Target, an SH3 domain-containing protein from Microbacteriaceae: MRRATLTHTYQSPTGSPLQLRRGDTVHVGSADHPRPGFEFVLTADGHGWVPTRHLTNDRPAAVIRFAYDTTELDATIGDRITVIVDDPHVGQSWCRTPDGREGWLPRDILG

Starting minibinder: LYNVTVEVESSELNKKTVKEIKKKIKKEGVKKAKLEYEEDEDGEKTLKIEVKKTKNPDASLIILEVVREILPEVSIDLSES

All structures and binding effects described here come from computation, not from measurement.

## Trial 1: E65V

Following E65V, predicted binding to the target is greatly reduced. Glu65, on the binder's second helix, forms a salt bridge with the target's Arg22. Valine is short, uncharged and less suited to a helix, and the variant has no reliable docked position. The charge pair may help hold the helix in place. The starting design remains the baseline.

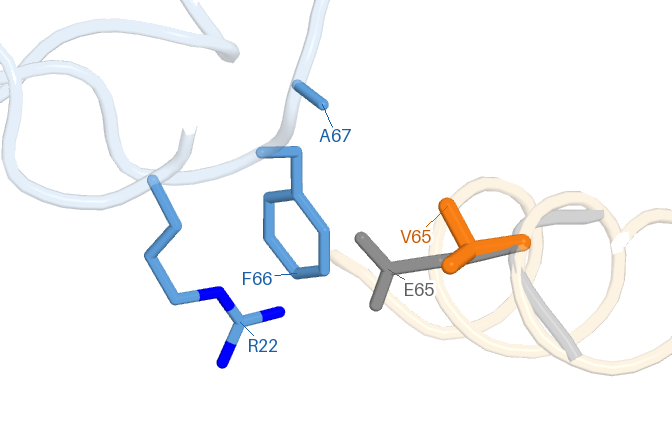
E65V laid onto the earlier pose, with the old side chain in gray, the new one in orange, and target residues Arg22, Phe66 and Ala67 in blue. Each close-up shows one of several predicted models, with close polar atoms joined by dashes; only those that persist from model to model count as bonds in the text.

## Trial 2: I76W

Scoring I76W suggests much poorer binding to the target. Ile76, on the binder's fourth strand, rests against the target's Val85 and makes backbone hydrogen bonds with its Ile84 and Asp86. With tryptophan, no convincing complex emerges. The large ring probably cannot fit where the two backbones must lie close together, and Ile76 stays.

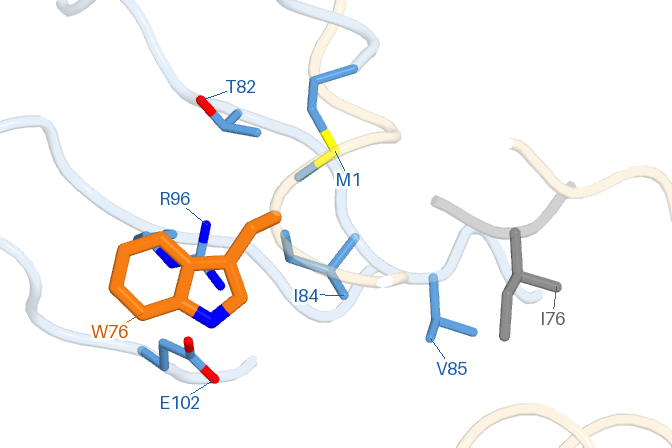
I76W laid onto the earlier pose, near target residues Met1, Ile84, Val85, Arg96 and Glu102.

## Trial 3: S75Y

Honestly, the S75Y mutant looks like an improvement in predicted binding. Ser75, on the binder's fourth strand, touches the target's Met1 and hydrogen-bonds to the backbone of its Val83. Tyrosine instead lies against the target's Arg2 and Val83, while the binder's Glu9 gains a salt bridge with Arg2. An aromatic ring suits both an arginine and a small hydrophobic side chain, which likely outweighs the lost hydrogen bond. S75Y joins the baseline.

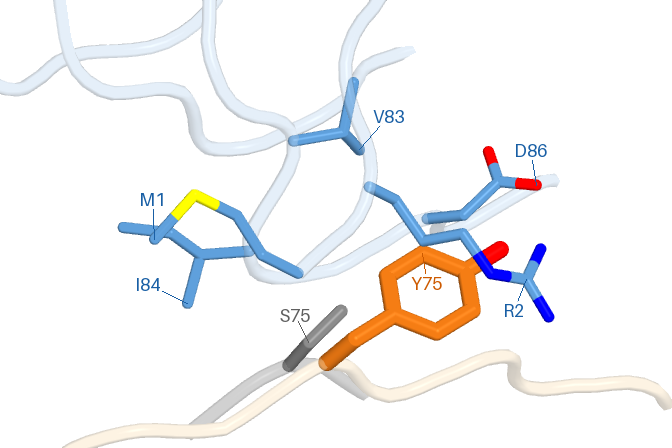
S75Y with target residues Met1, Arg2, Val83, Ile84 and Asp86.

## Trial 4: E9D+R68Y

One would expect the E9D+R68Y variant, compared with the baseline, to bind the target far more weakly. Shortening Glu9 to aspartate on the binder's first strand loses the salt bridge with the target's Arg2. On the second helix, Tyr68 leans on the target's Ile84, whereas Arg68 lay against Val85. The binder's Leu64 and Leu78 also lose touch with the target's Val85 and Asp87, respectively. Either change could be responsible, and neither is kept.

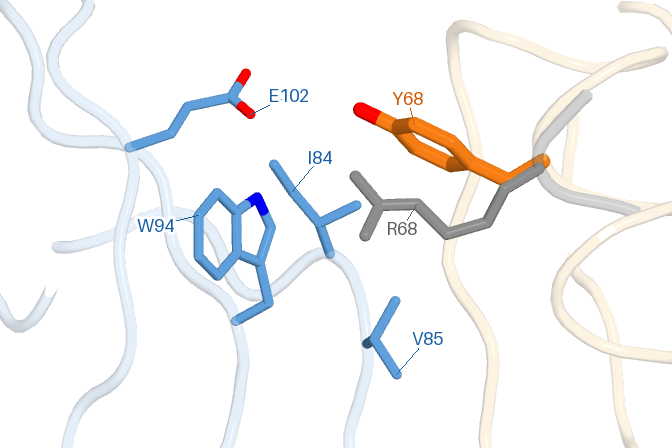
R68Y with target residues Ile84, Val85, Trp94 and Glu102.

## Trial 5: R68M

Following R68M, modelled binding drops sharply. Methionine sits against the target's Val85 just as the binder's arginine does, so the contacts do not explain the drop. Both replacements tried here remove a positive charge, which may matter with the target's Glu102 nearby. The baseline keeps Arg68.

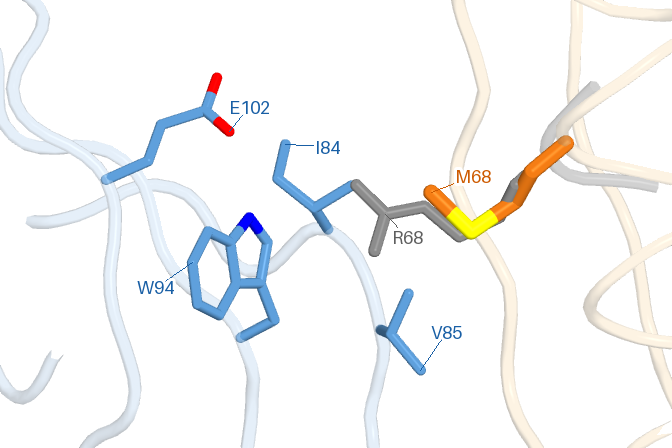
R68M with target residues Ile84, Val85, Trp94 and Glu102.

## Trial 6: D58Q

Scoring D58Q suggests far poorer binding. Asp58, on the binder's second helix, forms a salt bridge with the target's Arg65 and rests on its Phe66. Glutamine is longer and neutral, and the variant cannot be placed on the target with confidence. Loss of the charge pair is a plausible cause. The change is dropped.

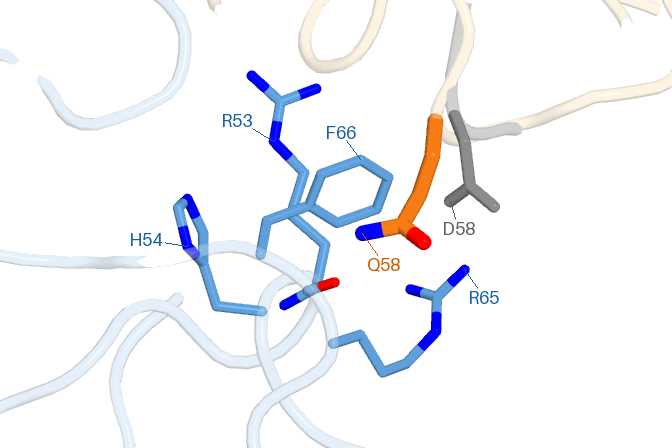
D58Q laid onto the earlier pose, near target residues Arg53, His54, Arg65 and Phe66.

## Trial 7: L61M+V74I

The L61M+V74I mutant looks like a long step backward in the predictions. Leu61, on the binder's second helix, nestles among the target's Arg53, His54 and Phe66, while Val74, in a binder loop, only grazes the target's Ile84. The variant finds no dependable binding arrangement. Flexible methionine may fill the leucine site less well, but the two effects cannot be separated. The baseline stands.

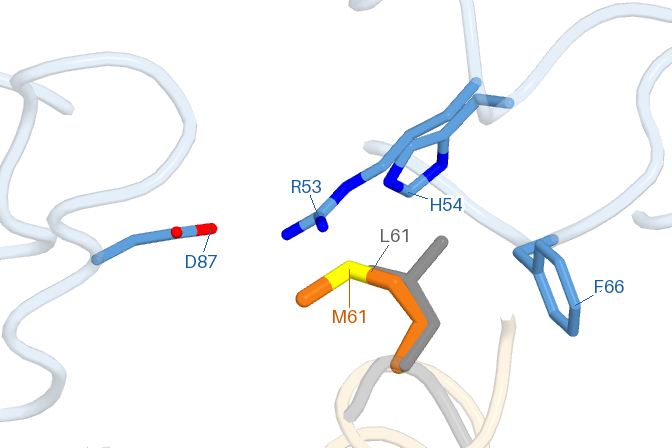
L61M with target residues Arg53, His54, Phe66 and Asp87.

## Trial 8: E65R+L78I

One would expect the E65R+L78I variant to bind much more weakly than the baseline. The binder docks differently. Its Glu65 paired with the target's Arg22, whereas its Arg65 pairs with the target's Asp69 and lies against Ala67 and Trp94. On the fourth strand, Leu78 made a backbone hydrogen bond with the target's Asp86 and touched Asp87, but Ile78 contacts Val85 instead. Repulsion from Arg22 could drive the shift, though L78I may contribute. Both changes are discarded.

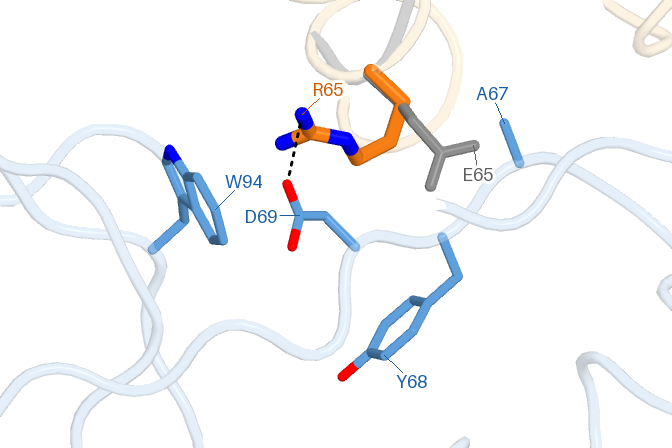
E65R with the old binder laid onto the new pose, near target residues Ala67, Tyr68, Asp69 and Trp94.

## Trial 9: D58Y+E80M

Following D58Y+E80M, predicted binding is severely reduced. In the baseline, the binder's Asp58 pairs with the target's Arg65, and Glu80, on the binder's fourth strand, pairs with the target's Arg53. Neither tyrosine nor methionine can form a salt bridge, and no trustworthy complex results. The lost charges probably matter, though their shares are unknown. Neither change is retained.

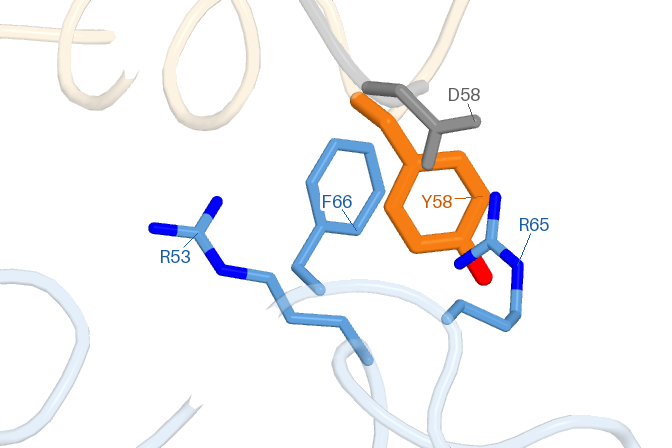
D58Y laid onto the earlier pose, near target residues Arg53, Arg65 and Phe66.

## Trial 10: K15D+S79N

Scoring K15D+S79N suggests better binding to the target. Position 15 is on the binder's first helix and position 79 on its fourth strand, and neither has a lasting contact with the target before or after. The contacts therefore offer no explanation. A more negative binder might suit this arginine-rich surface, but that is a guess, and neither change is tested alone. Both enter the baseline.

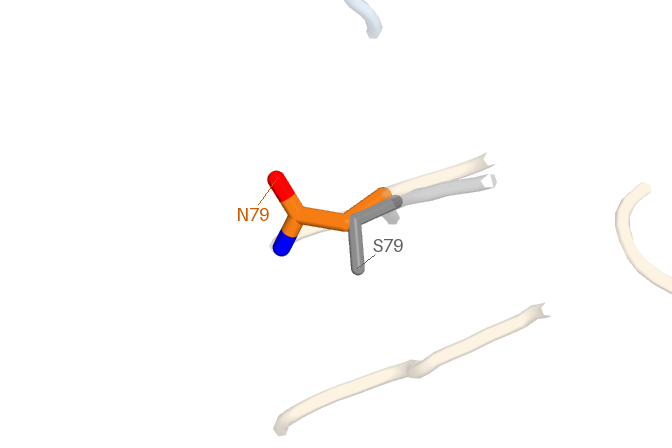
S79N, with no target residue close enough to be drawn.

## Trial 11: D58T

Honestly, the D58T mutant looks like a major setback for computed binding. Threonine keeps the binder's contact with the target's Phe66 but loses the salt bridge with its Arg65. Elsewhere, the binder's Tyr75 gains a hydrogen bond to the target's Asp86, and its Glu9 lets go of the target's Arg2. Touching Phe66 is apparently not enough without the negative charge. Asp58 stays.

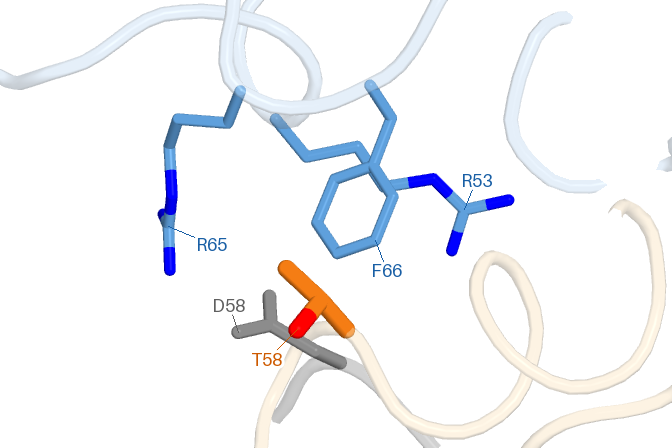
D58T with target residues Arg53, Arg65 and Phe66.

## Trial 12: D77S

One would expect the D77S variant, compared with the baseline, to bind the target more tightly. Asp77, on the binder's fourth strand, sits close to the like-charged Asp86 of the target, and its starting salt bridge with the target's Arg2 is already gone. Small, neutral serine only brushes Asp86. The gain probably comes from relieving repulsion beside the paired backbones. D77S is carried forward.

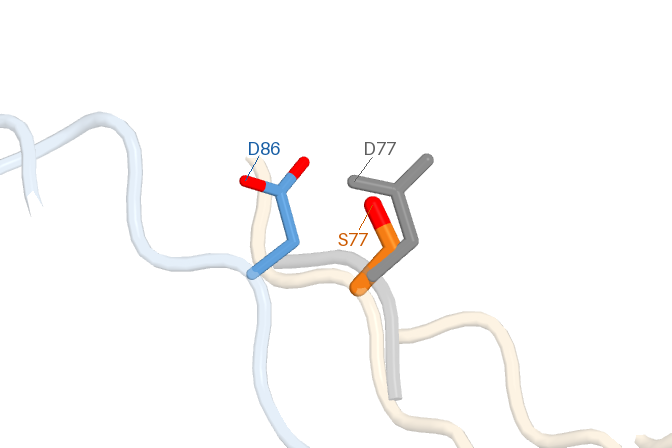
D77S with target residue Asp86.

## Trial 13: S11D

Following S11D, predicted binding is essentially unaltered. Position 11 lies in a binder loop, where neither serine nor aspartate makes steady contact with the target. Extra negative charge is evidently not helpful everywhere. The baseline keeps Ser11.

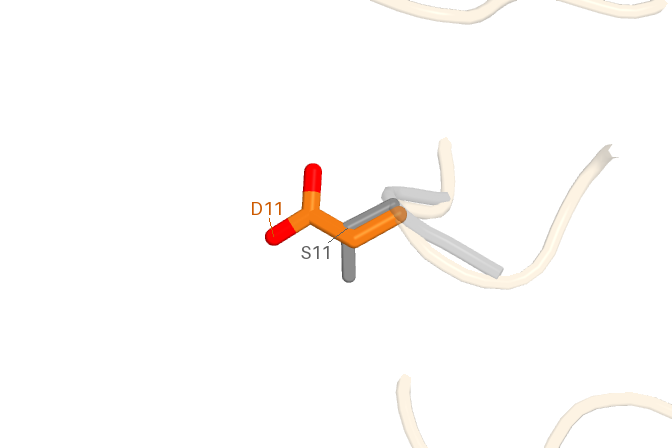
S11D, with no target residue near enough to show.

## Trial 14: T5V

Scoring T5V suggests practically unchanged binding. On the binder's first strand, this change swaps a hydroxyl for a methyl group while keeping the branched shape that suits strands. Neither residue engages the target, which fits the outcome. The change is not adopted.

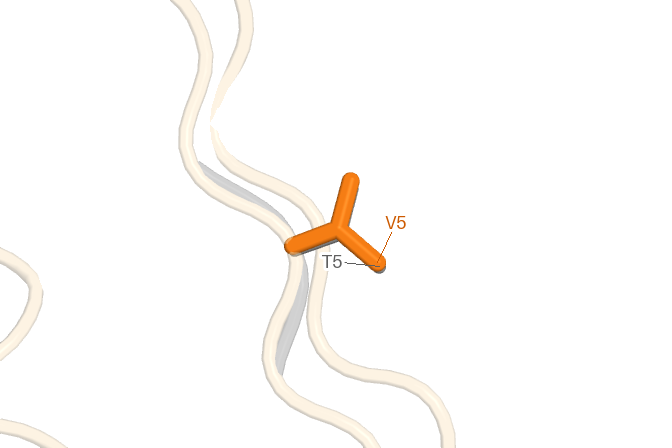
T5V, with no target residue within drawing range.

## Trial 15: L61F

The L61F mutant looks like a step backward in modelled binding. Phenylalanine meets the same target residues as leucine: Arg53, His54 and Phe66. Farther along the helix, the binder's Arg68 leaves the target's Val85 and forms a salt bridge with its Glu102. The rigid ring may fit less well and nudge the helix, a cost the new charge pair does not seem to repay. Leu61 stays.

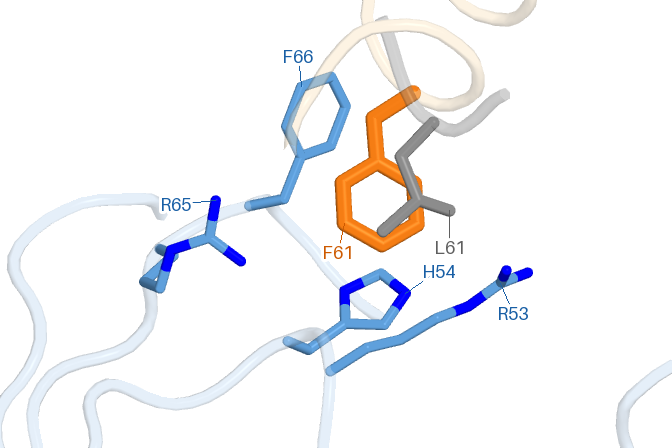
L61F with target residues Arg53, His54, Arg65 and Phe66.

## Trial 16: E73R

One would expect the E73R variant to bind about as tightly as the baseline. Glu73, in a binder loop, forms a salt bridge with the target's Arg96, while Arg73 has no persistent partner. This pair seems to contribute little, perhaps because a loop side chain can turn toward solvent. The baseline is unchanged.

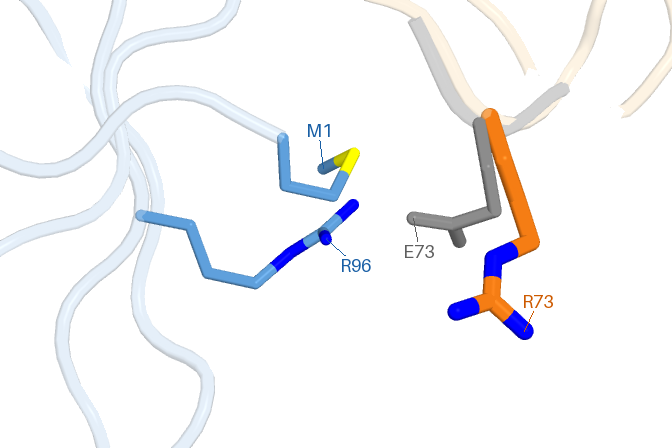
E73R with target residues Met1 and Arg96.

## Trial 17: E80K

Following E80K, computed binding is greatly weakened. Lysine puts a positive charge where the binder's Glu80 pairs with the target's Arg53, and the variant has no credible docked position. Attraction has probably become repulsion, so unlike position 73, this site appears to need its acid. Glu80 is retained.

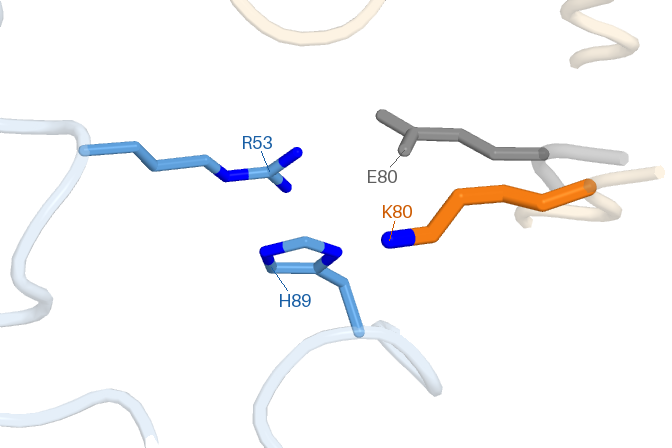
E80K laid onto the earlier pose, near target residues Arg53 and His89.

## Trial 18: D58Q

Scoring D58Q, now on a baseline that also carries K15D+S79N+D77S, suggests much poorer binding. This time a complex is modelled. The binder's Gln58 hydrogen-bonds to the target's Arg65 and to the backbone of its Arg53, and lies against both and Phe66. These neutral contacts apparently cannot replace the aspartate's salt bridge, in keeping with every other replacement here. The change is again dropped.

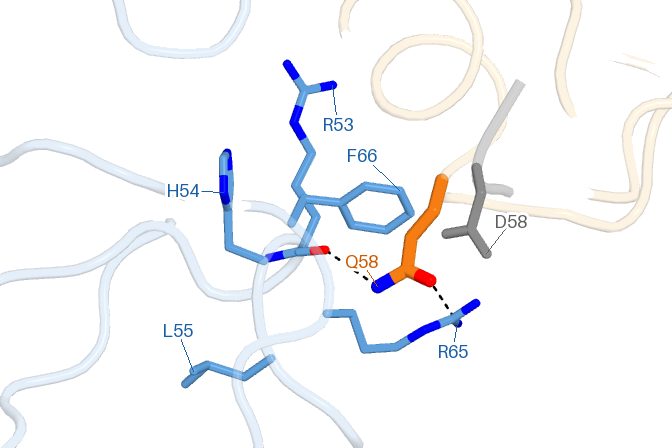
D58Q with target residues Arg53, His54, Leu55, Arg65 and Phe66.

## Trial 19: T5V+V74F

Honestly, the T5V+V74F mutant looks like a wash in the predictions. The binder's Val5 again stays clear of the target. In the loop, Val74 only skims the target's Val83 and Ile84, whereas Phe74 settles against Ile84, but the binder's Arg68 loses contact with the target's Val85. Since T5V alone makes little difference, V74F seems roughly neutral too, perhaps trading one contact for another. Neither is kept.

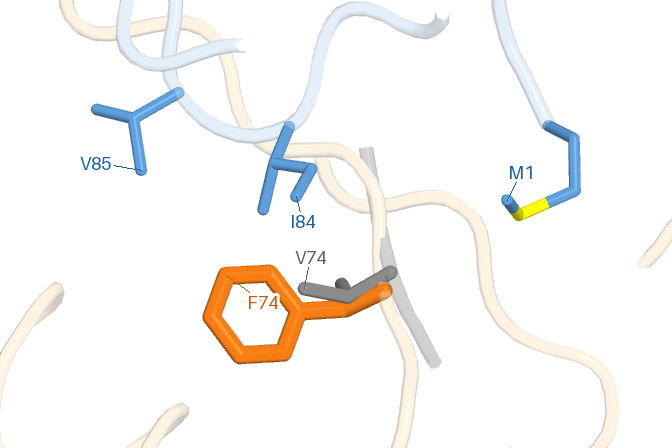
V74F with target residues Met1, Ile84 and Val85.

## The final design and what the target wants

The best design carries K15D+S75Y+D77S+S79N. It is predicted to bind far better than the starting design, with a confidently modelled interface.

Final sequence: LYNVTVEVESSELNDKTVKEIKKKIKKEGVKKAKLEYEEDEDGEKTLKIEVKKTKNPDASLIILEVVREILPEVYISLNES

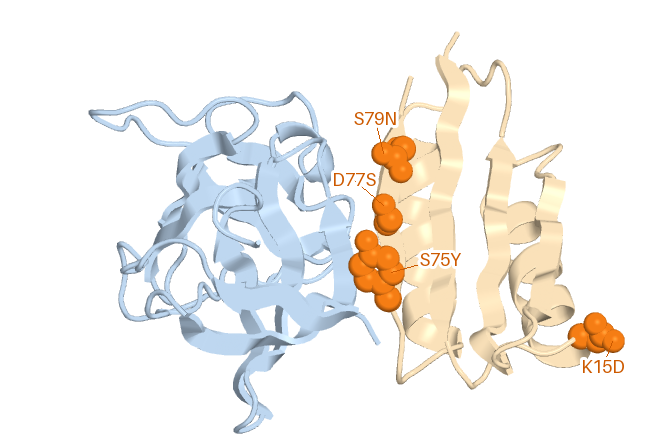
The whole final complex, with the target in pale blue, the binder in pale orange, and side chains that differ from the start as orange spheres.

The predictions favor a binder that pairs a strand with the target's backbone at Ile84 and Asp86, using binder Ile76 and Leu78. Along that strand, they prefer isoleucine to bulky tryptophan at 76, a tyrosine at 75 against the target's Arg2 and Val83, and a small neutral residue at 77, where an acid faces the target's Asp86.

They also favor acids opposite particular target arginines: binder Asp58 for Arg65, Glu65 for Arg22 and Glu80 for Arg53. Every variant that neutralizes or reverses one of these fares much worse. Binder Glu9 opposite the target's Arg2 may also matter, though it is never changed alone, while the pairing of binder Glu73 with the target's Arg96 appears dispensable.

On the binder's second helix, the predictions prefer leucine to phenylalanine at 61, among the target's Arg53, His54 and Phe66, and arginine to methionine at 68. Binder Ser60, Ile62 and Leu64 contact the target's Arg53, Phe66 and Val85, respectively, but are untested. The changes at binder positions 5 and 11, and phenylalanine at 74, bring no predicted gain, and the benefit of K15D+S79N remains unexplained.